The target was the Rv2525c-like glycoside hydrolase-like domain-containing protein from Cupriavidus lacunae.

Target sequence: MVQCHREQSMTSIIDVSSACGSKATALNAAGIKTVIRYYSRDTIRPSKRLTQTEAEQLMEAGLRLCIVHEGRFGDKAANFERATGVADAMYARTYGASIIRQPARSTIYFGIDFDASTSEIRDRVIPYFQGIADALAAPTGEPDYMVGVYGSGATCEAILDAGLAELAWLAQSTG

Starting minibinder sequence: MITEEELKARVASFAERRGLRLVNSSALRDDDDEVIVFLVFEDDRGGYYVATADNRNPEHISLFRLPDAR

All structures and binding changes described here came from computation, not experiment.

## Round 1

Changing the binder's Ala27 to Trp and Val40 to Gln was predicted to diminish binding greatly. Ala27 had only grazed the target, while Val40, on the second strand, had rested against the target's helical Ala83, Val86 and Ala87. The variant had no reliable docked position. A polar amide may have suited that nonpolar patch poorly, or the bulky Trp may have interfered.

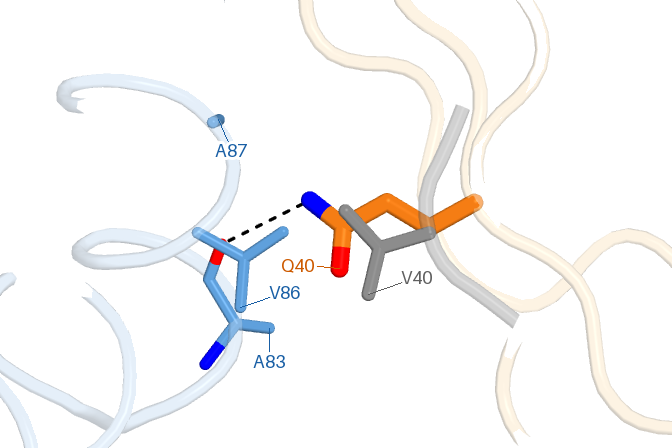
Val40 to Gln beside target Ala83, Val86 and Ala87, with the old side chain gray, the new one orange and target residues blue. These views use one predicted model apiece and draw its polar contacts as dashes; the discussion ignores those that don't recur across predictions.

## Round 2

With Phe38 to Ala and Phe64 to Tyr, the binder scored far below the starting design. Phe38 had covered the target's Met90, Tyr91 and Thr94, and Phe64 had lain on its loop of Ala138, Pro139 and Thr140. The model could not place the variant with confidence, and either substitution could have been responsible.

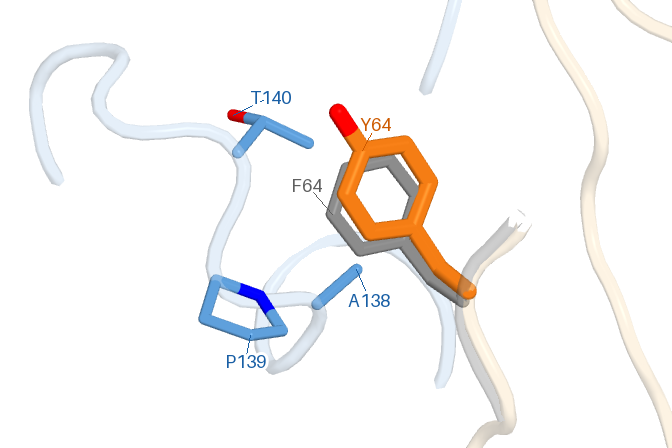
Phe64 to Tyr, overlaid on the earlier design's pose, near target Ala138, Pro139 and Thr140.

## Round 3

Leu28 to Ile with Arg29 to Tyr made predicted binding much weaker. Leu28, on the first strand, had nestled among the target's Tyr91, Thr94, Tyr95 and Ile99, whereas Arg29 was peripheral. No convincing complex emerged. Since Ile preserves Leu's size and hydrophobicity, the old contacts offered no clear explanation.

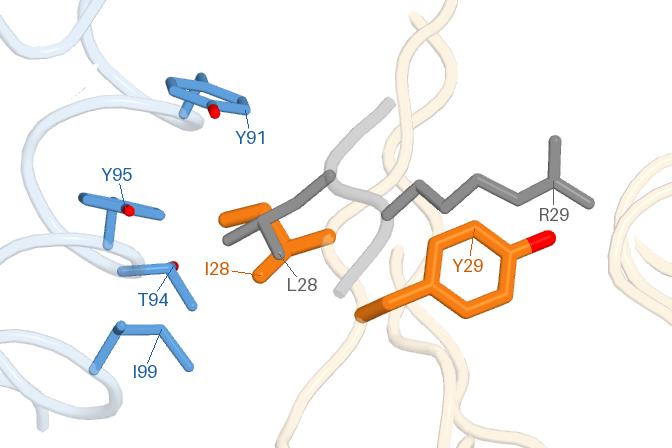
Leu28 to Ile and Arg29 to Tyr, with target Tyr91, Thr94, Tyr95 and Ile99.

## Round 4

Val23 to Leu and Phe64 to Tyr proved superior by the score, and this variant became the working design. Leu23 still touched the target's Ala83, and Tyr64 still lay along target residues 138 to 140, so the contacts did not explain the gain. Tyr64 was evidently acceptable here, which suggested that Ala38 had been the trouble in round 2.

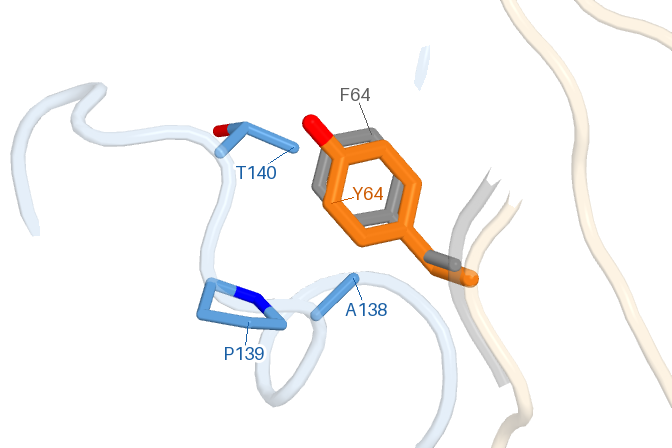
Phe64 to Tyr beside target Ala138, Pro139 and Thr140.

## Round 5

Returning Tyr64 to Phe while changing Arg70 to Glu left the binder far less likely to bind, by the model. Phe64 retained only Thr140 of the target loop, and the binder's Leu28 lost target Ile99. Arg70 had brushed the target's Gln130 and Leu164, but Glu70 made no lasting contact. Phe64 had reached the whole loop in the starting design, so the charge reversal may have contributed.

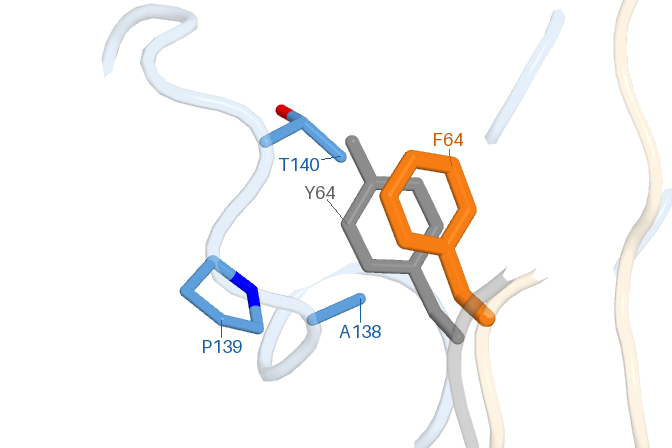
Tyr64 to Phe beside target Ala138, Pro139 and Thr140.

## Round 6

The pair Leu28 to Met and Leu66 to Phe was far inferior by the score. Met28 kept Leu's partners, and Phe66, on the fourth strand, added the target's Ala135 to Val86 and Asp134. Although the binder's Tyr48 gained a hydrogen bond to the backbone of target Ala83, its Tyr64 lost target Thr140, and its Pro67 lost both target Asp134 and a backbone hydrogen bond to target Arg82. The larger ring may have displaced its neighbours.

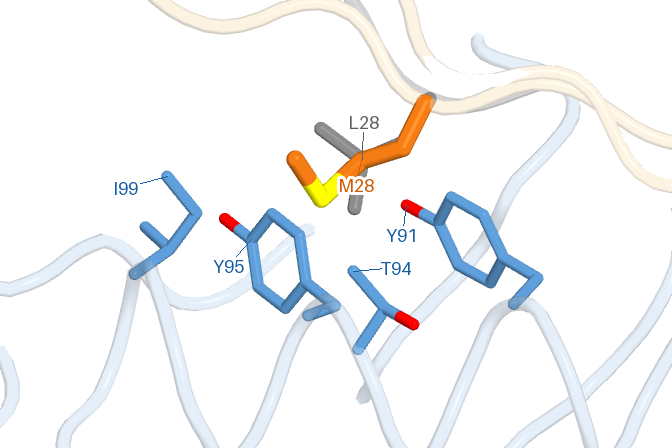
Leu28 to Met among target Tyr91, Thr94, Tyr95 and Ile99.

## Round 7

Together, Leu28 to Ala, Tyr48 to Phe and Arg70 to Glu weakened predicted binding severely. No dependable pose remained. Ala was probably too short to fill Leu28's site, while Tyr48, on the third strand against the target's Arg82, Ala83 and Val86, had given up its hydroxyl. Glu70 also recurred, so the cause stayed open.

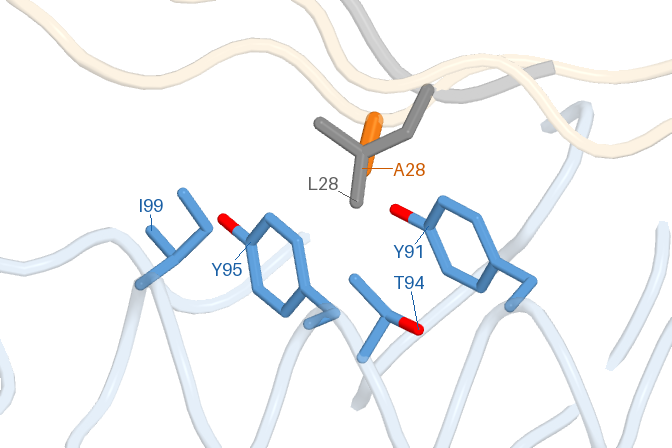
Leu28 to Ala among target Tyr91, Thr94, Tyr95 and Ile99.

## Round 8

A variant carrying Val40 to Ala, Tyr48 to Phe and Ala69 to Ile scored far below the working design. Its placement on the target was uncertain. Val40 and Tyr48 had shared the target's Ala83 and Val86, so trimming both may have loosened that patch. Ala69 had only skimmed target Arg82.

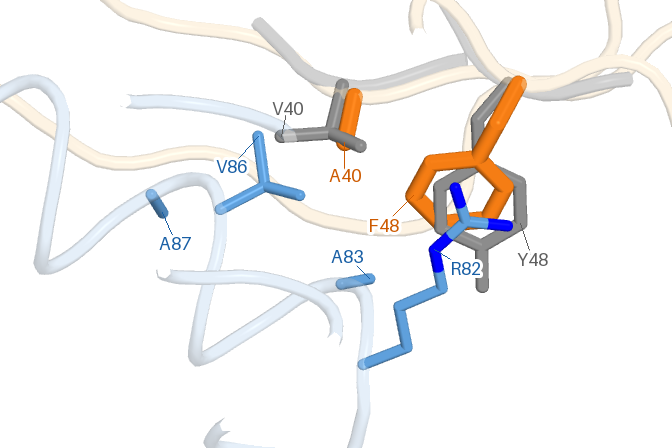
Tyr48 to Phe and Val40 to Ala near target Arg82, Ala83, Val86 and Ala87.

## Round 9

Leu66 to Arg and Arg70 to Tyr were predicted to diminish binding sharply. Leu66 had sat against the target's Val86 and Asp134, and the variant found no credible pose. Arg might seem a natural partner for Asp134, but it may have brought charge too close to nonpolar Val86. Losing Arg70 was another possible cause.

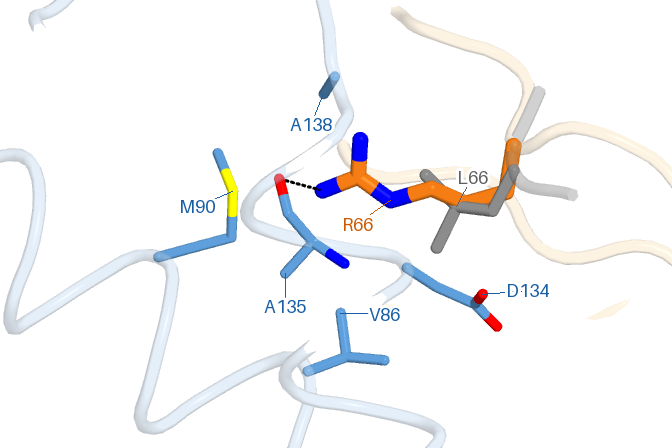
Leu66 to Arg near target Val86, Met90, Asp134, Ala135 and Ala138.

## Round 10

After Asn24 to Met and Tyr48 to Asn, the binder was much less likely to bind, by the model. Met24 spread over the target's Ala83, Thr84 and Ala87 but lacked Asn's hydrogen bond to Thr84. Asn48 hydrogen-bonded to target Arg82 yet gave up the ring's packing, and the binder's Ser26 and Pro67 lost target Ala87 and Ala137, respectively. The new bond apparently could not offset these losses.

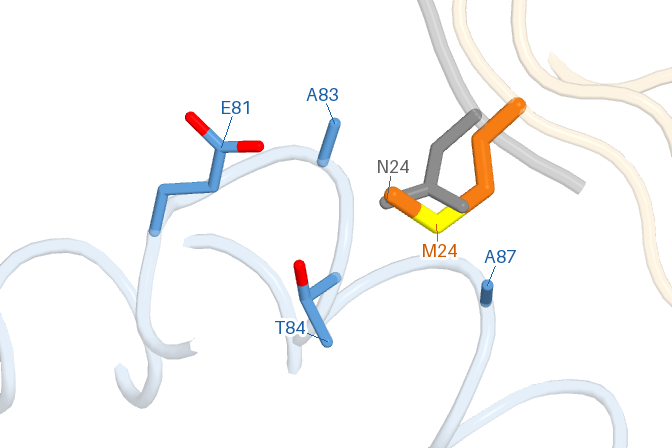
Asn24 to Met near target Glu81, Ala83, Thr84 and Ala87.

## Round 11

Asn24 to Glu, Ser25 to Trp and Thr52 to Val left predicted binding essentially unchanged, and none was kept. Glu24 stayed against the target's Ala83 without the hydrogen bond to Thr84, suggesting that this bond was dispensable. Trp25 and Val52 made only glancing contact, like the residues they replaced.

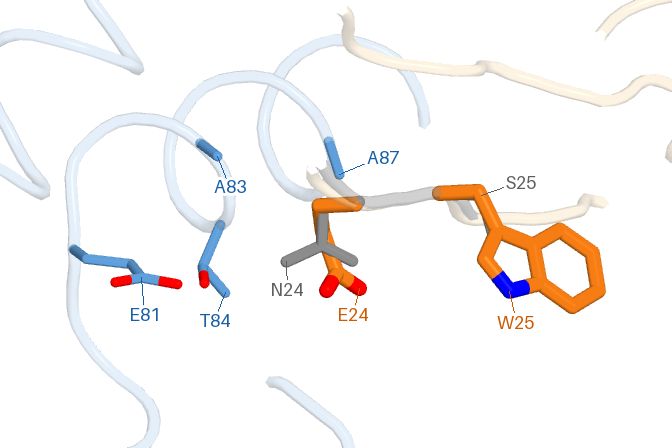
Asn24 to Glu and Ser25 to Trp near target Glu81, Ala83, Thr84 and Ala87.

## Round 12

Predicted binding was far weaker with Leu28 to Phe and Tyr64 to Leu. Phe28 kept the same target partners, but Leu64 reached only Ala138 of the target loop, perhaps because it lacked a broad ring to lie against Pro139. The binder's Val50 also lost target Val86, and its Leu66 lost target Asp134.

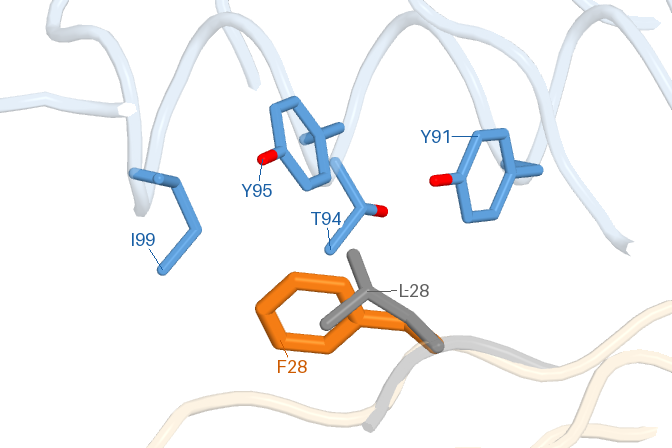
Leu28 to Phe among target Tyr91, Thr94, Tyr95 and Ile99.

## Round 13

Leu28 to Val with Thr52 to Arg scored above the working design and replaced it. The smaller Val still reached the target's Tyr91, Thr94, Tyr95 and Ile99. Thr52 had grazed target Met90, whereas Arg52 just reached target Glu142, possibly adding a charge attraction. The binder's Asn24 gained target Ala87, while its Pro67 lost target Ala137. Neither substitution could be credited alone.

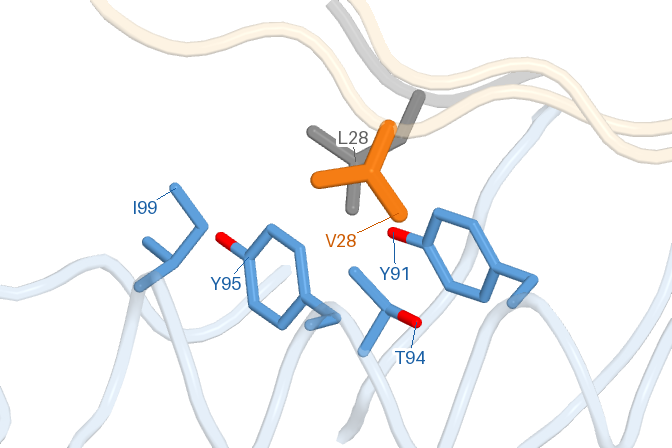
Leu28 to Val among target Tyr91, Thr94, Tyr95 and Ile99.

## Round 14

Asn24 to Ile, Phe38 to Asp and Tyr48 to His were predicted to boost binding, and all were carried forward. Ile24 gave up the hydrogen bond to the target's Thr84 but offered a nonpolar surface to Ala83 and Ala87. His48 lost target Val86, but kept a ring against Arg82 and Ala83 and hydrogen-bonded to Arg82.

Asp38 retained only target Met90. However, the binder's Ile36 now met target Thr94, while its Arg52 hydrogen-bonded to Thr94 and touched Thr140. Removing the Phe ring may have made room for them, with Asp perhaps steadying Arg52. These gains apparently outweighed further losses along the binder's first strand, where Leu23 left target Ala83 and Ser25 and Ser26 lost hydrogen bonds to target Arg41 and Ala87.

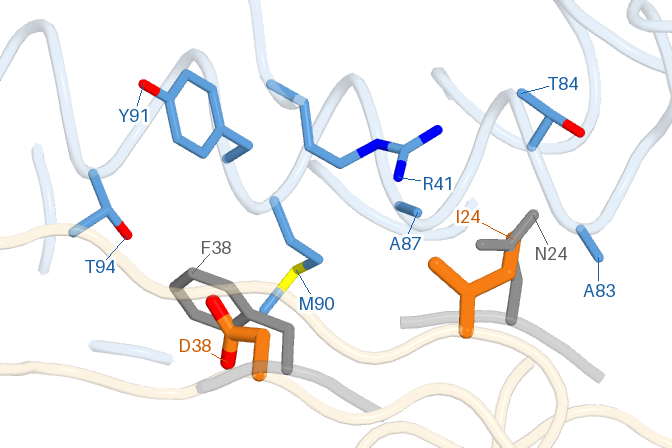
Asn24 to Ile and Phe38 to Asp near target Arg41, Ala83, Thr84, Ala87, Met90, Tyr91 and Thr94.

## Round 15

Arg29 to Phe and Val40 to Leu gave a design that was inferior by the score. Position 29 hardly reached the target's Ile99 either way. Leu40 kept target Val86 but traded Ala87 for Ala83, and the binder's Ile24 gained target Thr84. The longer Leu may have fitted this helix face less snugly than Val.

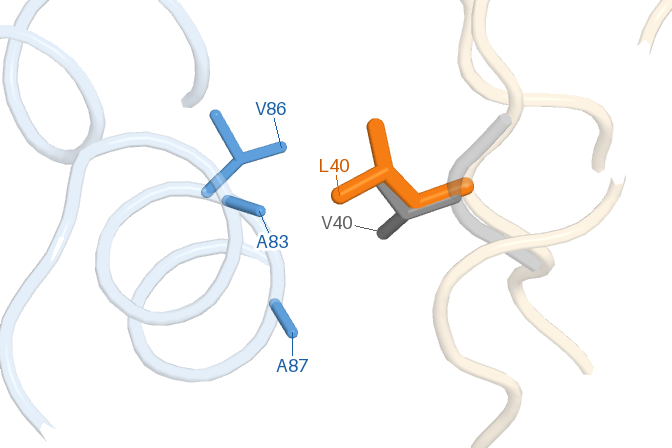
Val40 to Leu beside target Ala83, Val86 and Ala87.

## Round 16

With Gly47 to Ala and Ala69 to Pro, the score stayed about level, and the working design stood. Position 47 remained without a stable target contact. Pro69 pressed more closely on the target's Arg82, and the binder's Leu66 gained target Ala135, but this extra packing brought no clear predicted benefit.

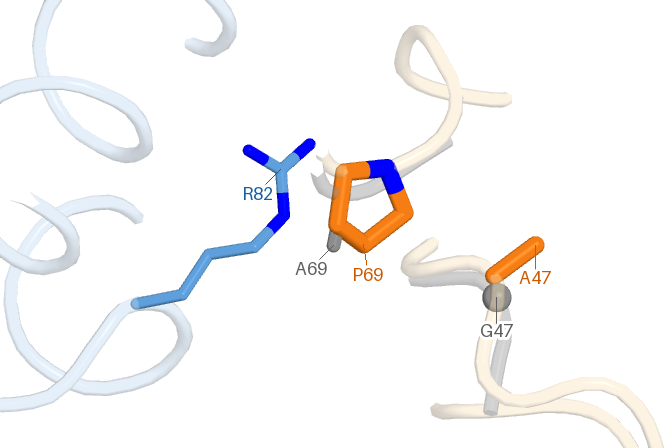
Ala69 to Pro and Gly47 to Ala, with target Arg82.

## Round 17

Ile36 to Leu and Asp38 to Asn left the binder about as likely to bind, by the model, and were not adopted. Leu36 kept the contact with the target's Thr94. Asn38 stayed against target Met90 and added hydrogen bonds to its backbone and to Thr94, while the binder's Arg52 gained Met90. A negative charge at position 38 therefore seemed unnecessary.

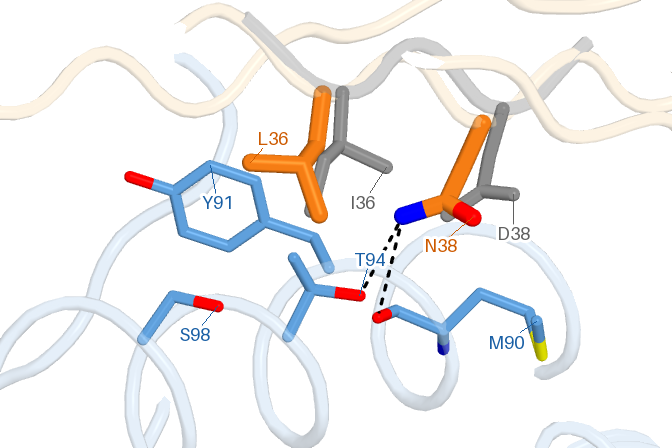
Asp38 to Asn and Ile36 to Leu near target Met90, Tyr91, Thr94 and Ser98.

## What the predictions favor

The best design was that of round 14, which also carried the substitutions from rounds 4 and 13. It scored far above the start and had a confidently modelled interface.

Final sequence: MITEEELKARVASFAERRGLRLLISSAVRDDDDEVIVDLVFEDDRGGHYVARADNRNPEHISLYRLPDAR

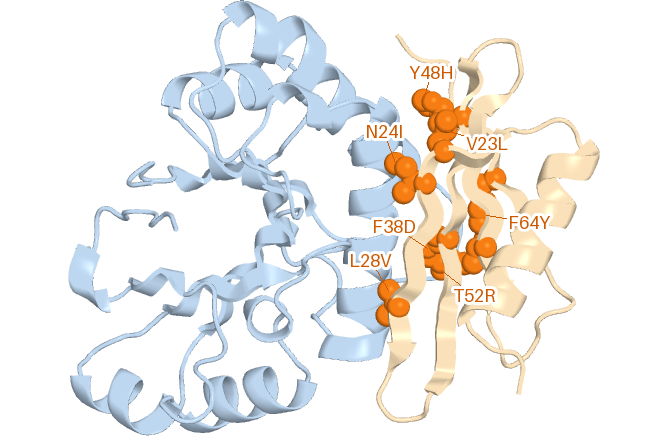
The whole final complex, with the target pale blue, the binder pale orange and side chains that differ from the start as orange spheres.

The predictions favor compact nonpolar side chains along the target's helical surface: binder Ile24 and Val40 around Ala83, Val86 and Ala87, Leu66 on Val86, Val50 on Met90, Ile or Leu at 36 on Thr94, and Val28 among Tyr91, Thr94, Tyr95 and Ile99. They also favor rings at the edges, with Tyr64 on the target's loop at 138 to 140 and His48 on its Arg82, which binder Pro67 holds through a backbone hydrogen bond.

Polar contacts complete the interface. In the final model, binder Arg52 formed a salt bridge with target Glu142, and binder Arg70 formed one with target Asp134. Alongside Arg52, position 38 accepted either Asp or Asn.

Because substitutions always came in groups, the cautions are tentative. The predictions argue against replacing Val40, Leu66 or Arg70, removing the ring at 48 or 64, or putting Ala, Ile, Met or Phe at 28. Extra contacts alone did not reliably strengthen predicted binding.